# Fitting a nanobody to the helices of a DUF4296 protein

How do you cover a surface that is oily in one spot and polar in the next? Our target, a DUF4296 domain-containing protein from Flavobacteriaceae, offers a mostly helical site where alanines and larger hydrophobic residues lie among glutamines and charged groups. A binder has to bury the greasy parts without leaving polar atoms short of partners.

The target sequence: MDNKLKMKNILLLLTLSFFIGCKAQKQSTSNNYQEIKDFKKYVLFQCLYKGIPVKDSLLRAEGSAAMYVQKGSYDIEYYEKAVDFINDYLIRSEDKYNSKTGANLTMIKCIDLYESEELNEFIKSLEK

The starting nanobody: QVQLQESGGGLVQAGGSLRLSCAASGSTSGIQSRGWYRQAPGKQRELVAVIAGGVTDYADSVKGRFTISRDNAKNTVYLQMDSLRPEDTAVYYCNALRLFDVISIYWGQGTQVTVSS

Backbone model:
């Protein structure tokens, strides 16, 4: 089954079906803001999920990242590339968030990524 | 491997109701989100409803008329469709997502819903 081709075609047809002059341009720009905001939430939730070292039954059942993939309009490969980006971030930032008292700092680590310019740059790079 | 089986489609008059079911089988551990999509002739597949845990969301075109729900004991997700309109005519697909190292998307075969005016 070729889901990537079907998802790509859906995006192309959606843009064609909203052929409404100037209002379509404004609505498309507003939709881009929402798409980016939703993609950042996906990155946040995926970072939290991947950054917690022990996957208990609650975390294994956590569906927030998956829900944001389903709601999103990006090609699935964008979400896959984000996994690589998140894993790289978690490795690169290990020393910065190392708690000597043993406290888990995953939430701060992932909020910092969510708010970072690095994430903005990553998202821009996907569209090129 | 995850298999999804839709059922409950059919022909119904406008204003009527249908309940779709999507049973999941196989290696279902780690599925995090379930959804319903539809594809009308000549149109792209579109999201209808999504459920993750107790949180749901809907396309604007179906809000207030459709309800997604789940039965974890039966590993089944439902789409209750009320106040059906001819424009709801489509093939309805369910899917399921698992997001560990690789995003895995599993699709059902689809079930036809036809709403006559």
């Amino acid at each position: 089954m070729d889901n990537k081709l079907k998802m790509k075609n859906i995006l192309l047809l959606l843009t064609l079906s909203f052929f409404i002059g100037c209002k379509a341009q404004k609505q498309s720009t507003s939709n881009n803001y929402q798409e980016i905001k939703d993609f950042k939430k996906y990155v946040l939730f995926q970072c939290l999920y991947k950054g917690i070292p022990v996957k208990d039954s609650l975390l294994r059942a956590e569906g927030s990242a998956a829900m944001y993939v389903q709601k999103g309009s990006y090609d699935i490969e964008y979400y896959e590339k984000a996994v690589d980006f998140i894993n790289d971030y978690l490795i690169r930032s290990e020393d910065k968030y190392n708690s000597k008292t043993g406290a888990n700092l995953t939430m701060i680590k992932c909020i910092d990524l969510y708010e970072s310019e690095e994430l903005n740059e990553f998202i821009k790079s996907l569209e090129k | 491997q995850v298999q999804l089986q839709e059922s409950g489609g059919g022909l119904v008059q406008a204003g009527g109701s249908l309940r779709l079911s999507c049973a999941a089988s196989g290696s279902t551990s780690g599925i995090q989100s379930r959804g319903w999509y539809r594809q009308a002739p000549g149109k792209q597949r579109e999201l209808v409803a999504v459920i993750a845990g107790g949180v749901t969301d809907y396309a604007d075109s179906v809000k207030g008329r459709f309800t997604i729900s789940r039965d974890n004991a039966k590993n089944t997700v439902y789409l209750q469709m009320d106040s059906l309109r001819p424009e709801d005519t489509a093939v309805y697909y369910c899917n399921a997502l698992r997001l560990f190292d690789v995003i895995s998307i599993y699709w059902g075969q689809g079930t036809q819903v036809t709403v006559s005016s």

Numbering runs sequentially along each chain, without an antibody scheme. All structures and effects on binding here come from computation, and none from a laboratory measurement.

At the start, the binder's CDR1 loop meets the target around Glu62 and Ala66, while CDR2 covers Met67. CDR3 stretches from Tyr49 to Ile76, and all three loops touch the target's Gln70. Each trial makes one or more replacements in the template, meaning the best design so far.

## Q32N, V50P and S104I

The binder's Gln32, in CDR1, hydrogen-bonds to the target's Glu62 backbone. Val50 in CDR2 rests on the target's Met67 and Gln70, and Ser104 in CDR3 has no lasting contact. Is this trio predicted to raise affinity, lower it or leave it alone?

It raises predicted affinity and becomes the template. Asn32 bonds to the backbone of both Arg60 and Glu62, Pro50 keeps valine's partners, and Ile104 stays uninvolved. The shorter amide may suit this stretch of backbone, but the three replacements cannot be credited separately.

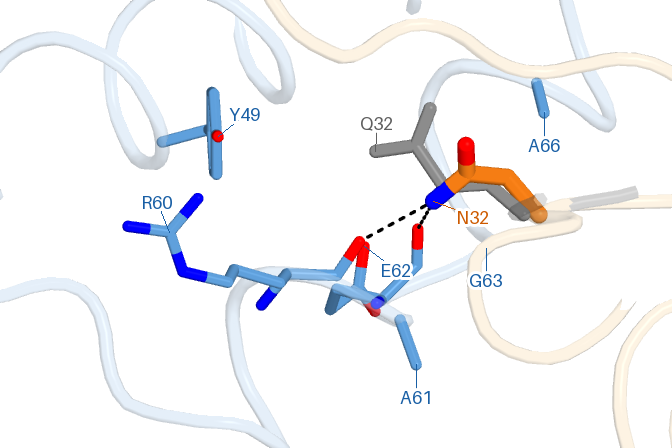
Q32N near the target's Arg60 and Glu62, with the old side chain gray, the new one orange and target residues blue. Throughout, dashed lines are the polar contacts of just the one model drawn; only those that persist from model to model count as bonds in the text.

## L99Y

Leu99, in the binder's CDR3, lies against the target's Ala65 and Ala66. Could tyrosine here cost some of the modelled grip?

Yes, the predicted grip loosens sharply. Tyr99 keeps both alanines and adds hydrogen bonds to the target's Gln46 and Glu62, yet the longer contact list does not help. The ring may be too bulky to settle so close to the helix.

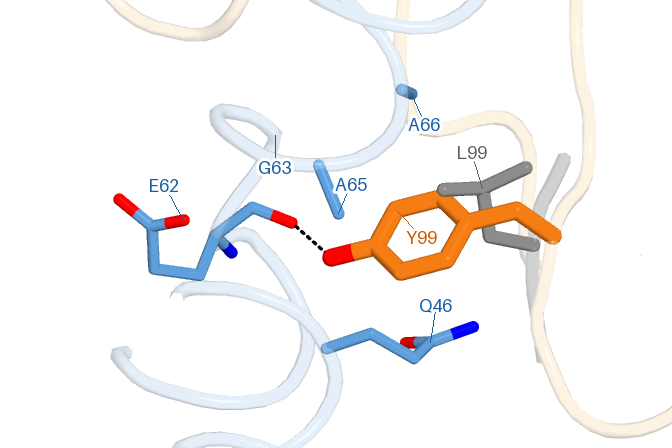
L99Y beside the target's Gln46, Glu62, Ala65 and Ala66.

## G35D

The binder's Gly35, in CDR1, only grazes the target's Gln70. Is aspartate expected to improve on the template?

No, it is a large step backward, and no reliable bound arrangement emerges. With no contacts to read, we can only suspect that a side chain, especially a charged one, is hard to fit here.

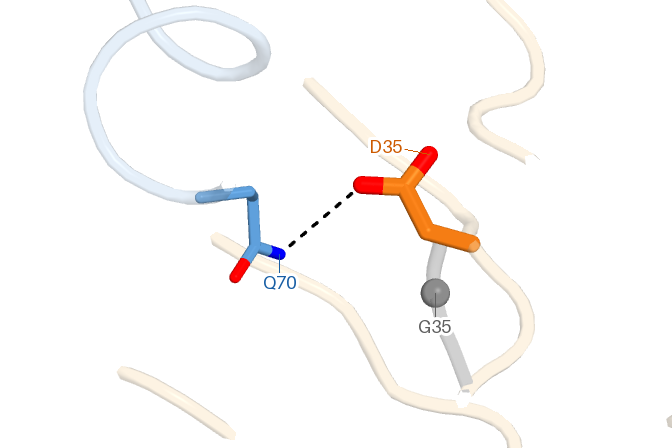
G35D with the target's Gln70.

## L99I and D101S

In CDR3, Leu99 covers the target's Ala65 and Ala66, while Asp101 brushes its Lys50. Would these replacements change the predicted binding?

No, it is essentially unchanged, so the template stays. Ile99 keeps the alanines and bonds through its backbone to the target's Gln46, while Ser101 has no regular partner. Both changes may be mild, or they may cancel.

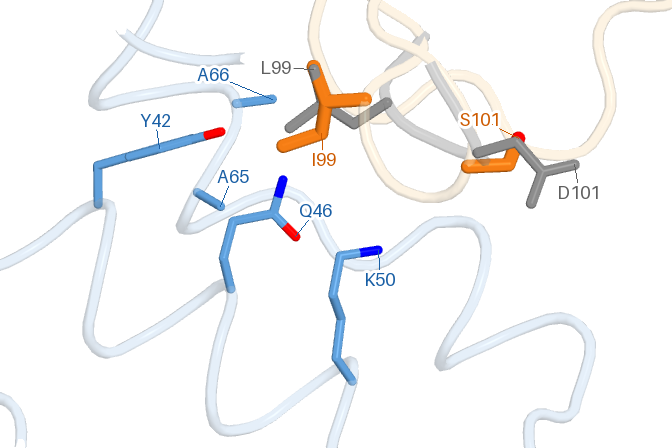
L99I and D101S with the target's Gln46, Lys50, Ala65 and Ala66.

## I103L

The binder's Ile103, further along CDR3, nestles against the target's Ile76, Tyr79 and Glu80. Does the leucine variant retain less predicted affinity?

Yes, it retains less. Leu103 holds on to Ile76 alone. Leucine has the same atoms as isoleucine but branches further from the backbone, which probably fits this patch less well.

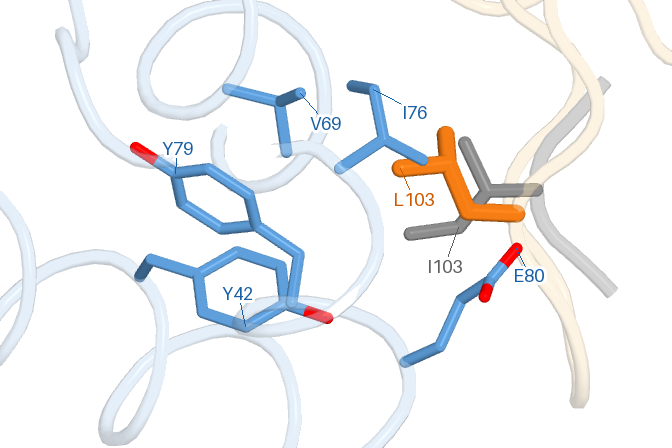
I103L against the target's Ile76, Tyr79 and Glu80.

## I105L

Nearby, the binder's Ile105 also leans on the target's Ile76. Is leucine here predicted to bind more strongly?

No, it appears to bind more weakly. Leu105 still touches Ile76, so the contacts offer no explanation. Isoleucine's preference for an extended backbone may help hold this end of CDR3.

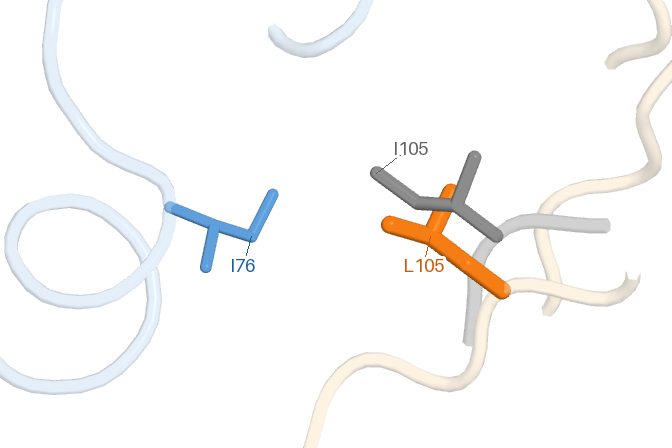
I105L next to the target's Ile76.

## R98K and V102D

Neither Arg98 nor Val102, both in CDR3, keeps a contact with the target. Should we expect this pair to enhance affinity, reduce it or be neutral?

It enhances predicted affinity and is carried forward. The new residues make no lasting contact either, but their neighbours gain: Leu99 reaches the target's Val69, and Phe100 meets Glu62 and forms a backbone hydrogen bond to Lys50. The effect is plausibly indirect, through loop shape, and could come from either replacement.

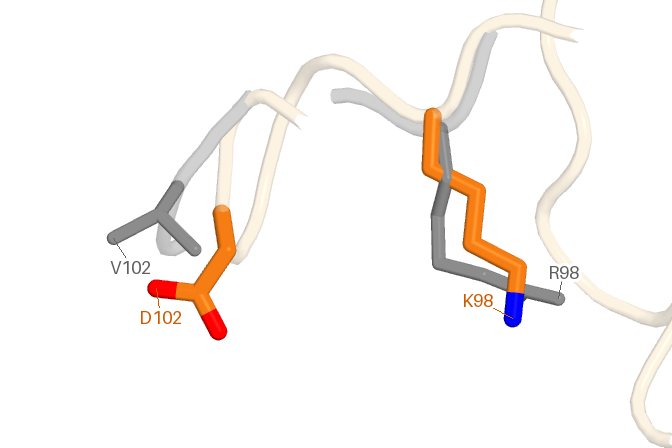
R98K and V102D, with no target residue near enough to be drawn.

## L99V and F100G

The binder's Leu99 now touches the target's Tyr42, Ala65, Ala66 and Val69. Phe100 spreads across Gln46, Tyr49, Arg60, Glu62 and Ala65, and bonds to Lys50. Could shrinking both cost some grip?

No, the predicted grip stays about as before, and the template is kept. Val99 touches only the alanines, and Gly100 offers just a backbone hydrogen bond to the target's Gln46. Either the lost packing matters little, or one replacement compensates for the other.

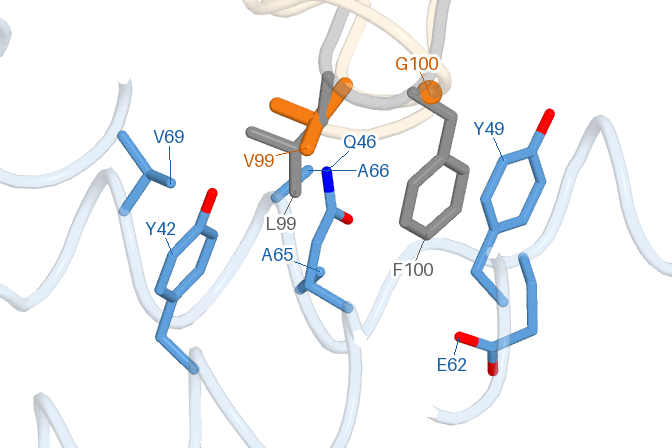
F100G and L99V among the target's Tyr42, Gln46, Tyr49, Ala65 and Ala66.

## N32I and D101T

The binder's Asn32 bonds to the target backbone at Arg60 and Glu62, and Asp101 now forms a salt bridge with Arg60. Is this variant a predicted improvement?

No, it is roughly equal and is not adopted. Ile32 trades hydrogen bonds for packing on the target's Ala61 and Ala66, while Thr101 gives up the salt bridge. Hydrophobic contact may be able to stand in for those polar links.

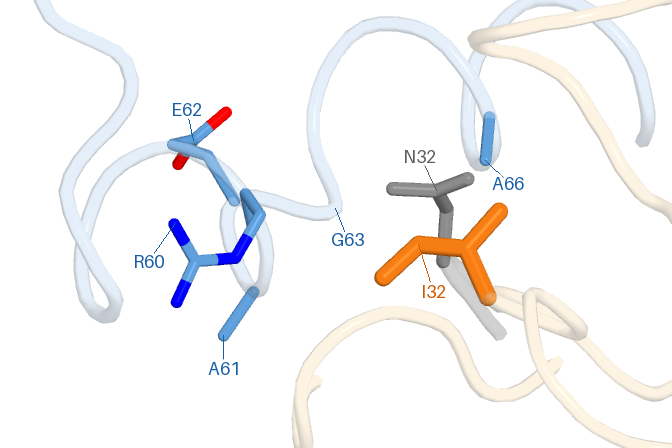
N32I near the target's Arg60, Ala61, Glu62 and Ala66.

## R34M and P50V

Arg34 in CDR1 skims the target's Gln70, and Pro50 in CDR2 sits on Met67 and Gln70. Would methionine and a return to valine make the modelled binding any different?

Yes, it is predicted to be weaker. Both positions keep their partners, but the binder's framework Tyr37 loses a hydrogen bond to Gln70. A small shift around that glutamine could be responsible, though neither replacement is tested alone.

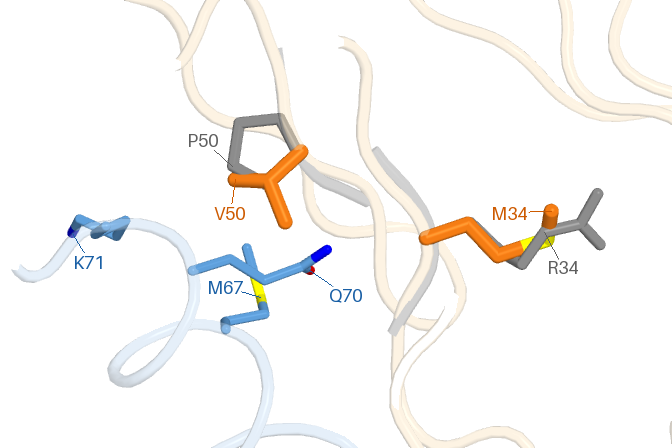
P50V and R34M around the target's Met67, Gln70 and Lys71.

## L97Y

The binder's Leu97, in CDR3, covers the target's Ala66, Val69 and Gln70. Does a tyrosine variant retain less affinity in the model?

Yes, predicted affinity falls. Tyr97 loses Ala66, as does the binder's Ser33, and the binder's Tyr37 and Pro50 lose links to Gln70. The larger ring probably nudges its neighbours off the helix.

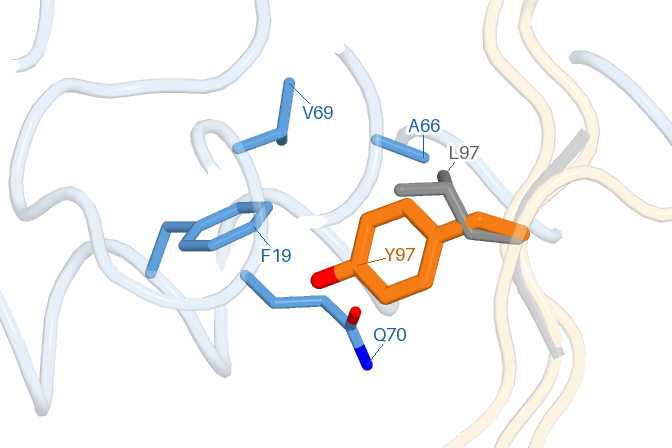
L97Y near the target's Ala66, Val69 and Gln70, with the old binder laid onto the new pose.

## L99V

The template's Leu99 still contacts the target's Tyr42, Ala65, Ala66 and Val69. Is valine, on its own, predicted to bind more strongly?

Yes, it appears to bind far more strongly, and this becomes the template. Val99 keeps the alanines and bonds through its backbone to the target's Gln46. The binder's Asn32 gains Ala66, and Asp101 gains a hydrogen bond to Tyr49.

Tyrosine and isoleucine also made that Gln46 bond, so it cannot be the whole reason. More likely, the compact side chain lets the loop seat better. Since adding F100G to this same replacement erased the gain, Phe100 evidently matters too.

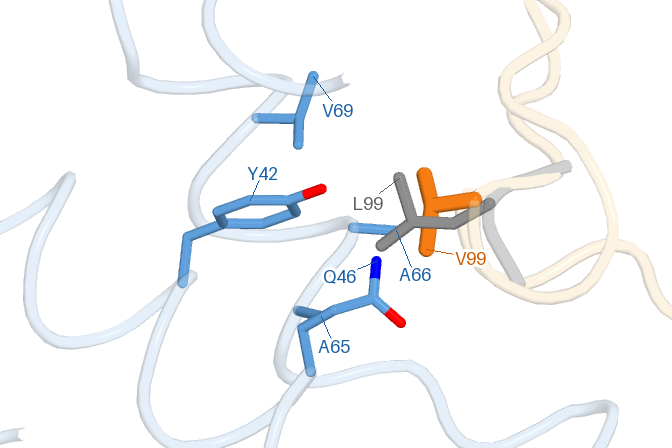
L99V with the target's Tyr42, Gln46, Ala65, Ala66 and Val69.

## N32S

The binder's Asn32 bonds to the target backbone at Arg60 and Glu62 and now rests on Ala66. Does serine raise, lower or preserve the predicted affinity?

It lowers predicted affinity greatly. Ser32 makes only glancing contacts, and the binder's Phe100 slips off the target's Gln46 and Ala65. Serine seems too short to provide either asparagine's hydrogen bonds or isoleucine's packing.

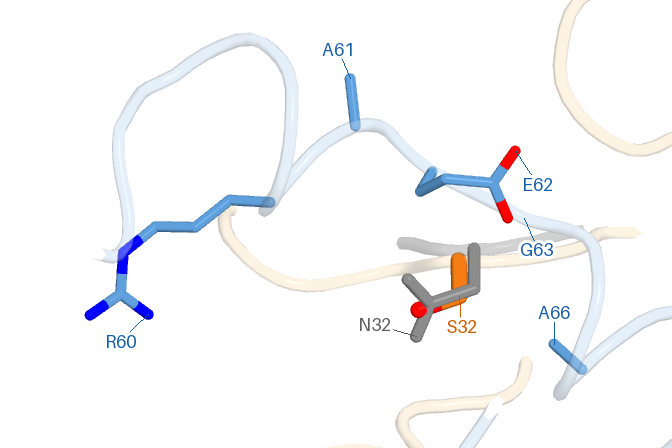
N32S beside the target's Arg60, Glu62, Gly63 and Ala66.

## L97R, F100Y and D101N

In CDR3, Leu97 covers the target's Ala66, Val69 and Gln70. Phe100 lies on Gln46, Tyr49, Glu62 and Ala65, and Asp101 pairs with Tyr49 and Arg60. Could these replacements loosen the grip?

Yes, the predicted grip loosens drastically, leaving no trustworthy pose. Putting arginine's charge against a largely hydrophobic patch is a plausible cause, but the other two replacements may contribute.

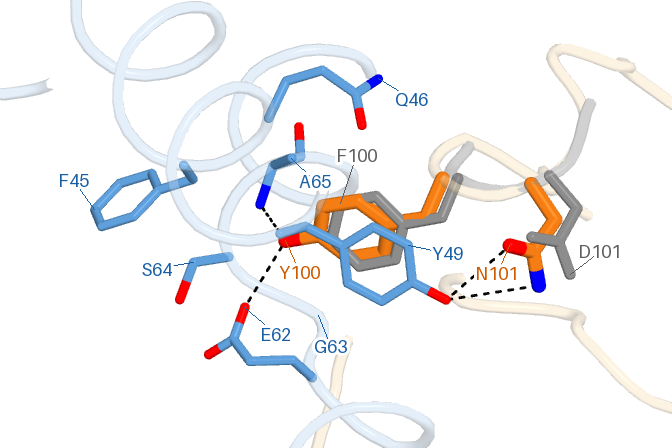
F100Y and D101N near the target's Phe45, Gln46, Tyr49 and Glu62.

## I51F

The binder's Ile51, in CDR2, hardly reaches the target's Met67. Is phenylalanine expected to be an improvement?

No, it comes out roughly level, and the template stands. Phe51 only brushes the target's Gln70, so the extra bulk probably has little to engage.

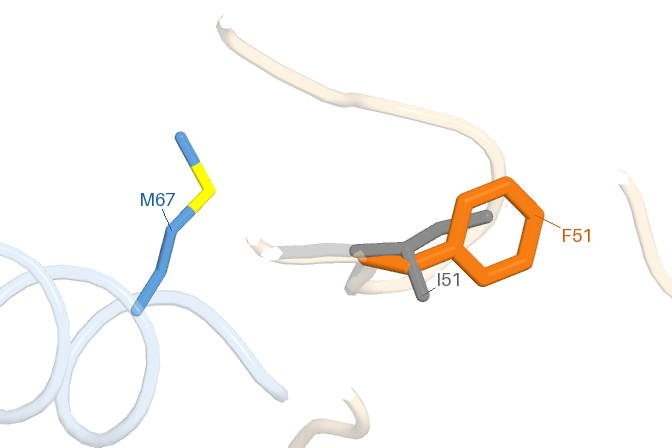
I51F with the target's Met67.

## G35N and D101F

The binder's Gly35 sits at the fringe of the target's Gln70, while Asp101 links to Tyr49 and Arg60. Would this pair bind any differently in the model?

Yes, it is predicted to bind much more weakly. Asn35 bonds to Gln70, but the binder's Tyr37 stops doing so, and Phe101 merely leans on Arg60. Crowding at position 35 would fit the G35D result, though the loss of Asp101's polar links could also count.

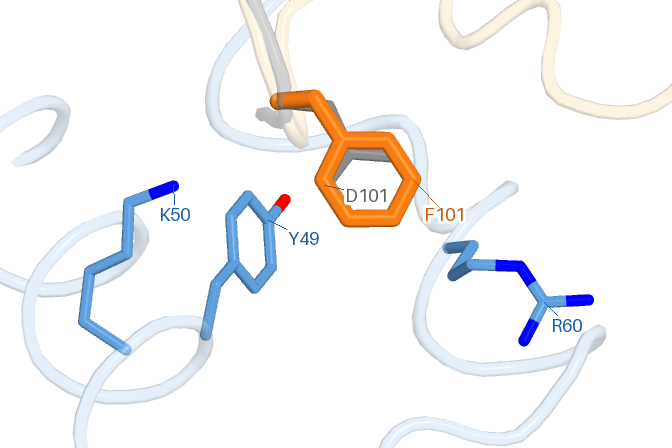
D101F beside the target's Tyr49, Lys50 and Arg60.

## N32Q, K98A and V99L

The binder's Asn32 holds the target backbone at Arg60 and Glu62, Lys98 has no regular partner, and Val99 meets Gln46, Ala65 and Ala66. Does this variant retain less predicted affinity?

Yes, far less. Gln32 keeps only the Glu62 bond, Leu99 loses the Gln46 bond, and the binder's Phe100 comes away from Gln46, Glu62 and Ala65. Undoing L99V probably explains much of this, although the trial cannot divide the loss.

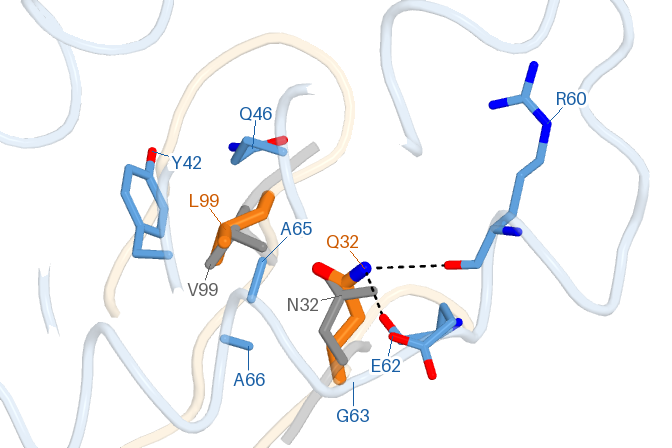
N32Q and V99L among the target's Gln46, Arg60, Glu62, Ala65 and Ala66.

## N95G and F100V

In CDR3, Asn95 hydrogen-bonds to the target's Gln70, and Phe100 spans Gln46, Tyr49, Glu62 and Ala65. Is the variant with smaller residues predicted to bind more strongly?

No, it appears to bind far more weakly. Gly95 loses the hydrogen bond, and Val100 packs against Tyr49 alone, with a backbone bond to Gln46. Either loss could be responsible, and the second agrees with the evidence from F100G.

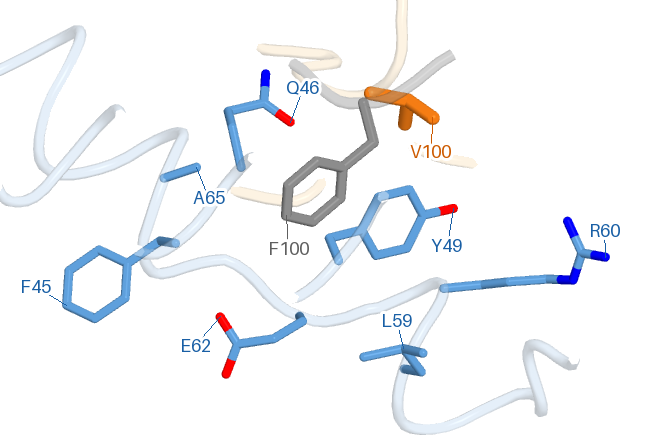
F100V near the target's Gln46, Tyr49, Glu62 and Ala65.

## What this target wants from a binder

The best design carries Q32N, V50P, R98K, L99V, V102D and S104I. It has a confidently modelled interface and is predicted to bind far better than the start.

Its sequence: QVQLQESGGGLVQAGGSLRLSCAASGSTSGINSRGWYRQAPGKQRELVAPIAGGVTDYADSVKGRFTISRDNAKNTVYLQMDSLRPEDTAVYYCNALKVFDDIIIYWGQGTQVTVSS

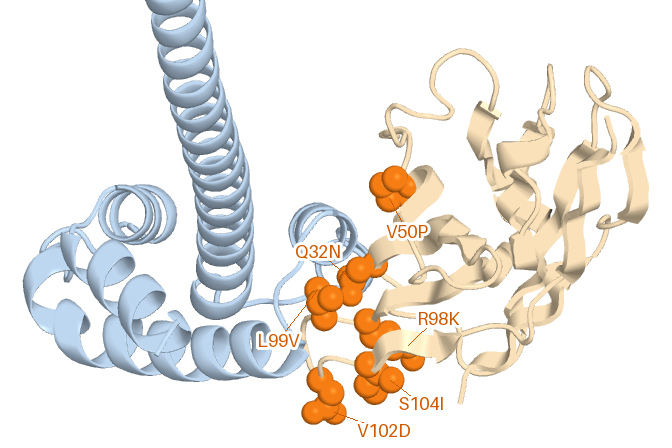
The final complex, with the target pale blue, the binder pale orange and side chains that differ from the start as orange spheres.

The predictions favor a CDR3 whose hydrophobic side chains are closely matched in shape. That means a compact valine at 99 over the target's Ala65 and Ala66, a phenylalanine at 100 against Tyr49 and its neighbours, and leucine at 97 by Val69. Isoleucine beats leucine at both 103 and 105, against the target's Ile76.

At binder position 32, they favor asparagine reaching the target backbone at Arg60 and Glu62, with isoleucine a possible alternative. The target's Gln70 takes hydrogen bonds from the binder's Ser33, Tyr37 and Asn95, with Pro50 packed alongside. Salt bridges from Asp57 to the target's Lys71 and from Asp101 to Arg60 flank the site, although the first is untested and the second looks negotiable.

The predictions argue against tyrosine at 97 or 99, serine at 32, shrinking Phe100 and putting aspartate, or probably asparagine, in place of Gly35. Here they reward a side chain that lets its neighbours sit well, even when it touches less of the target itself.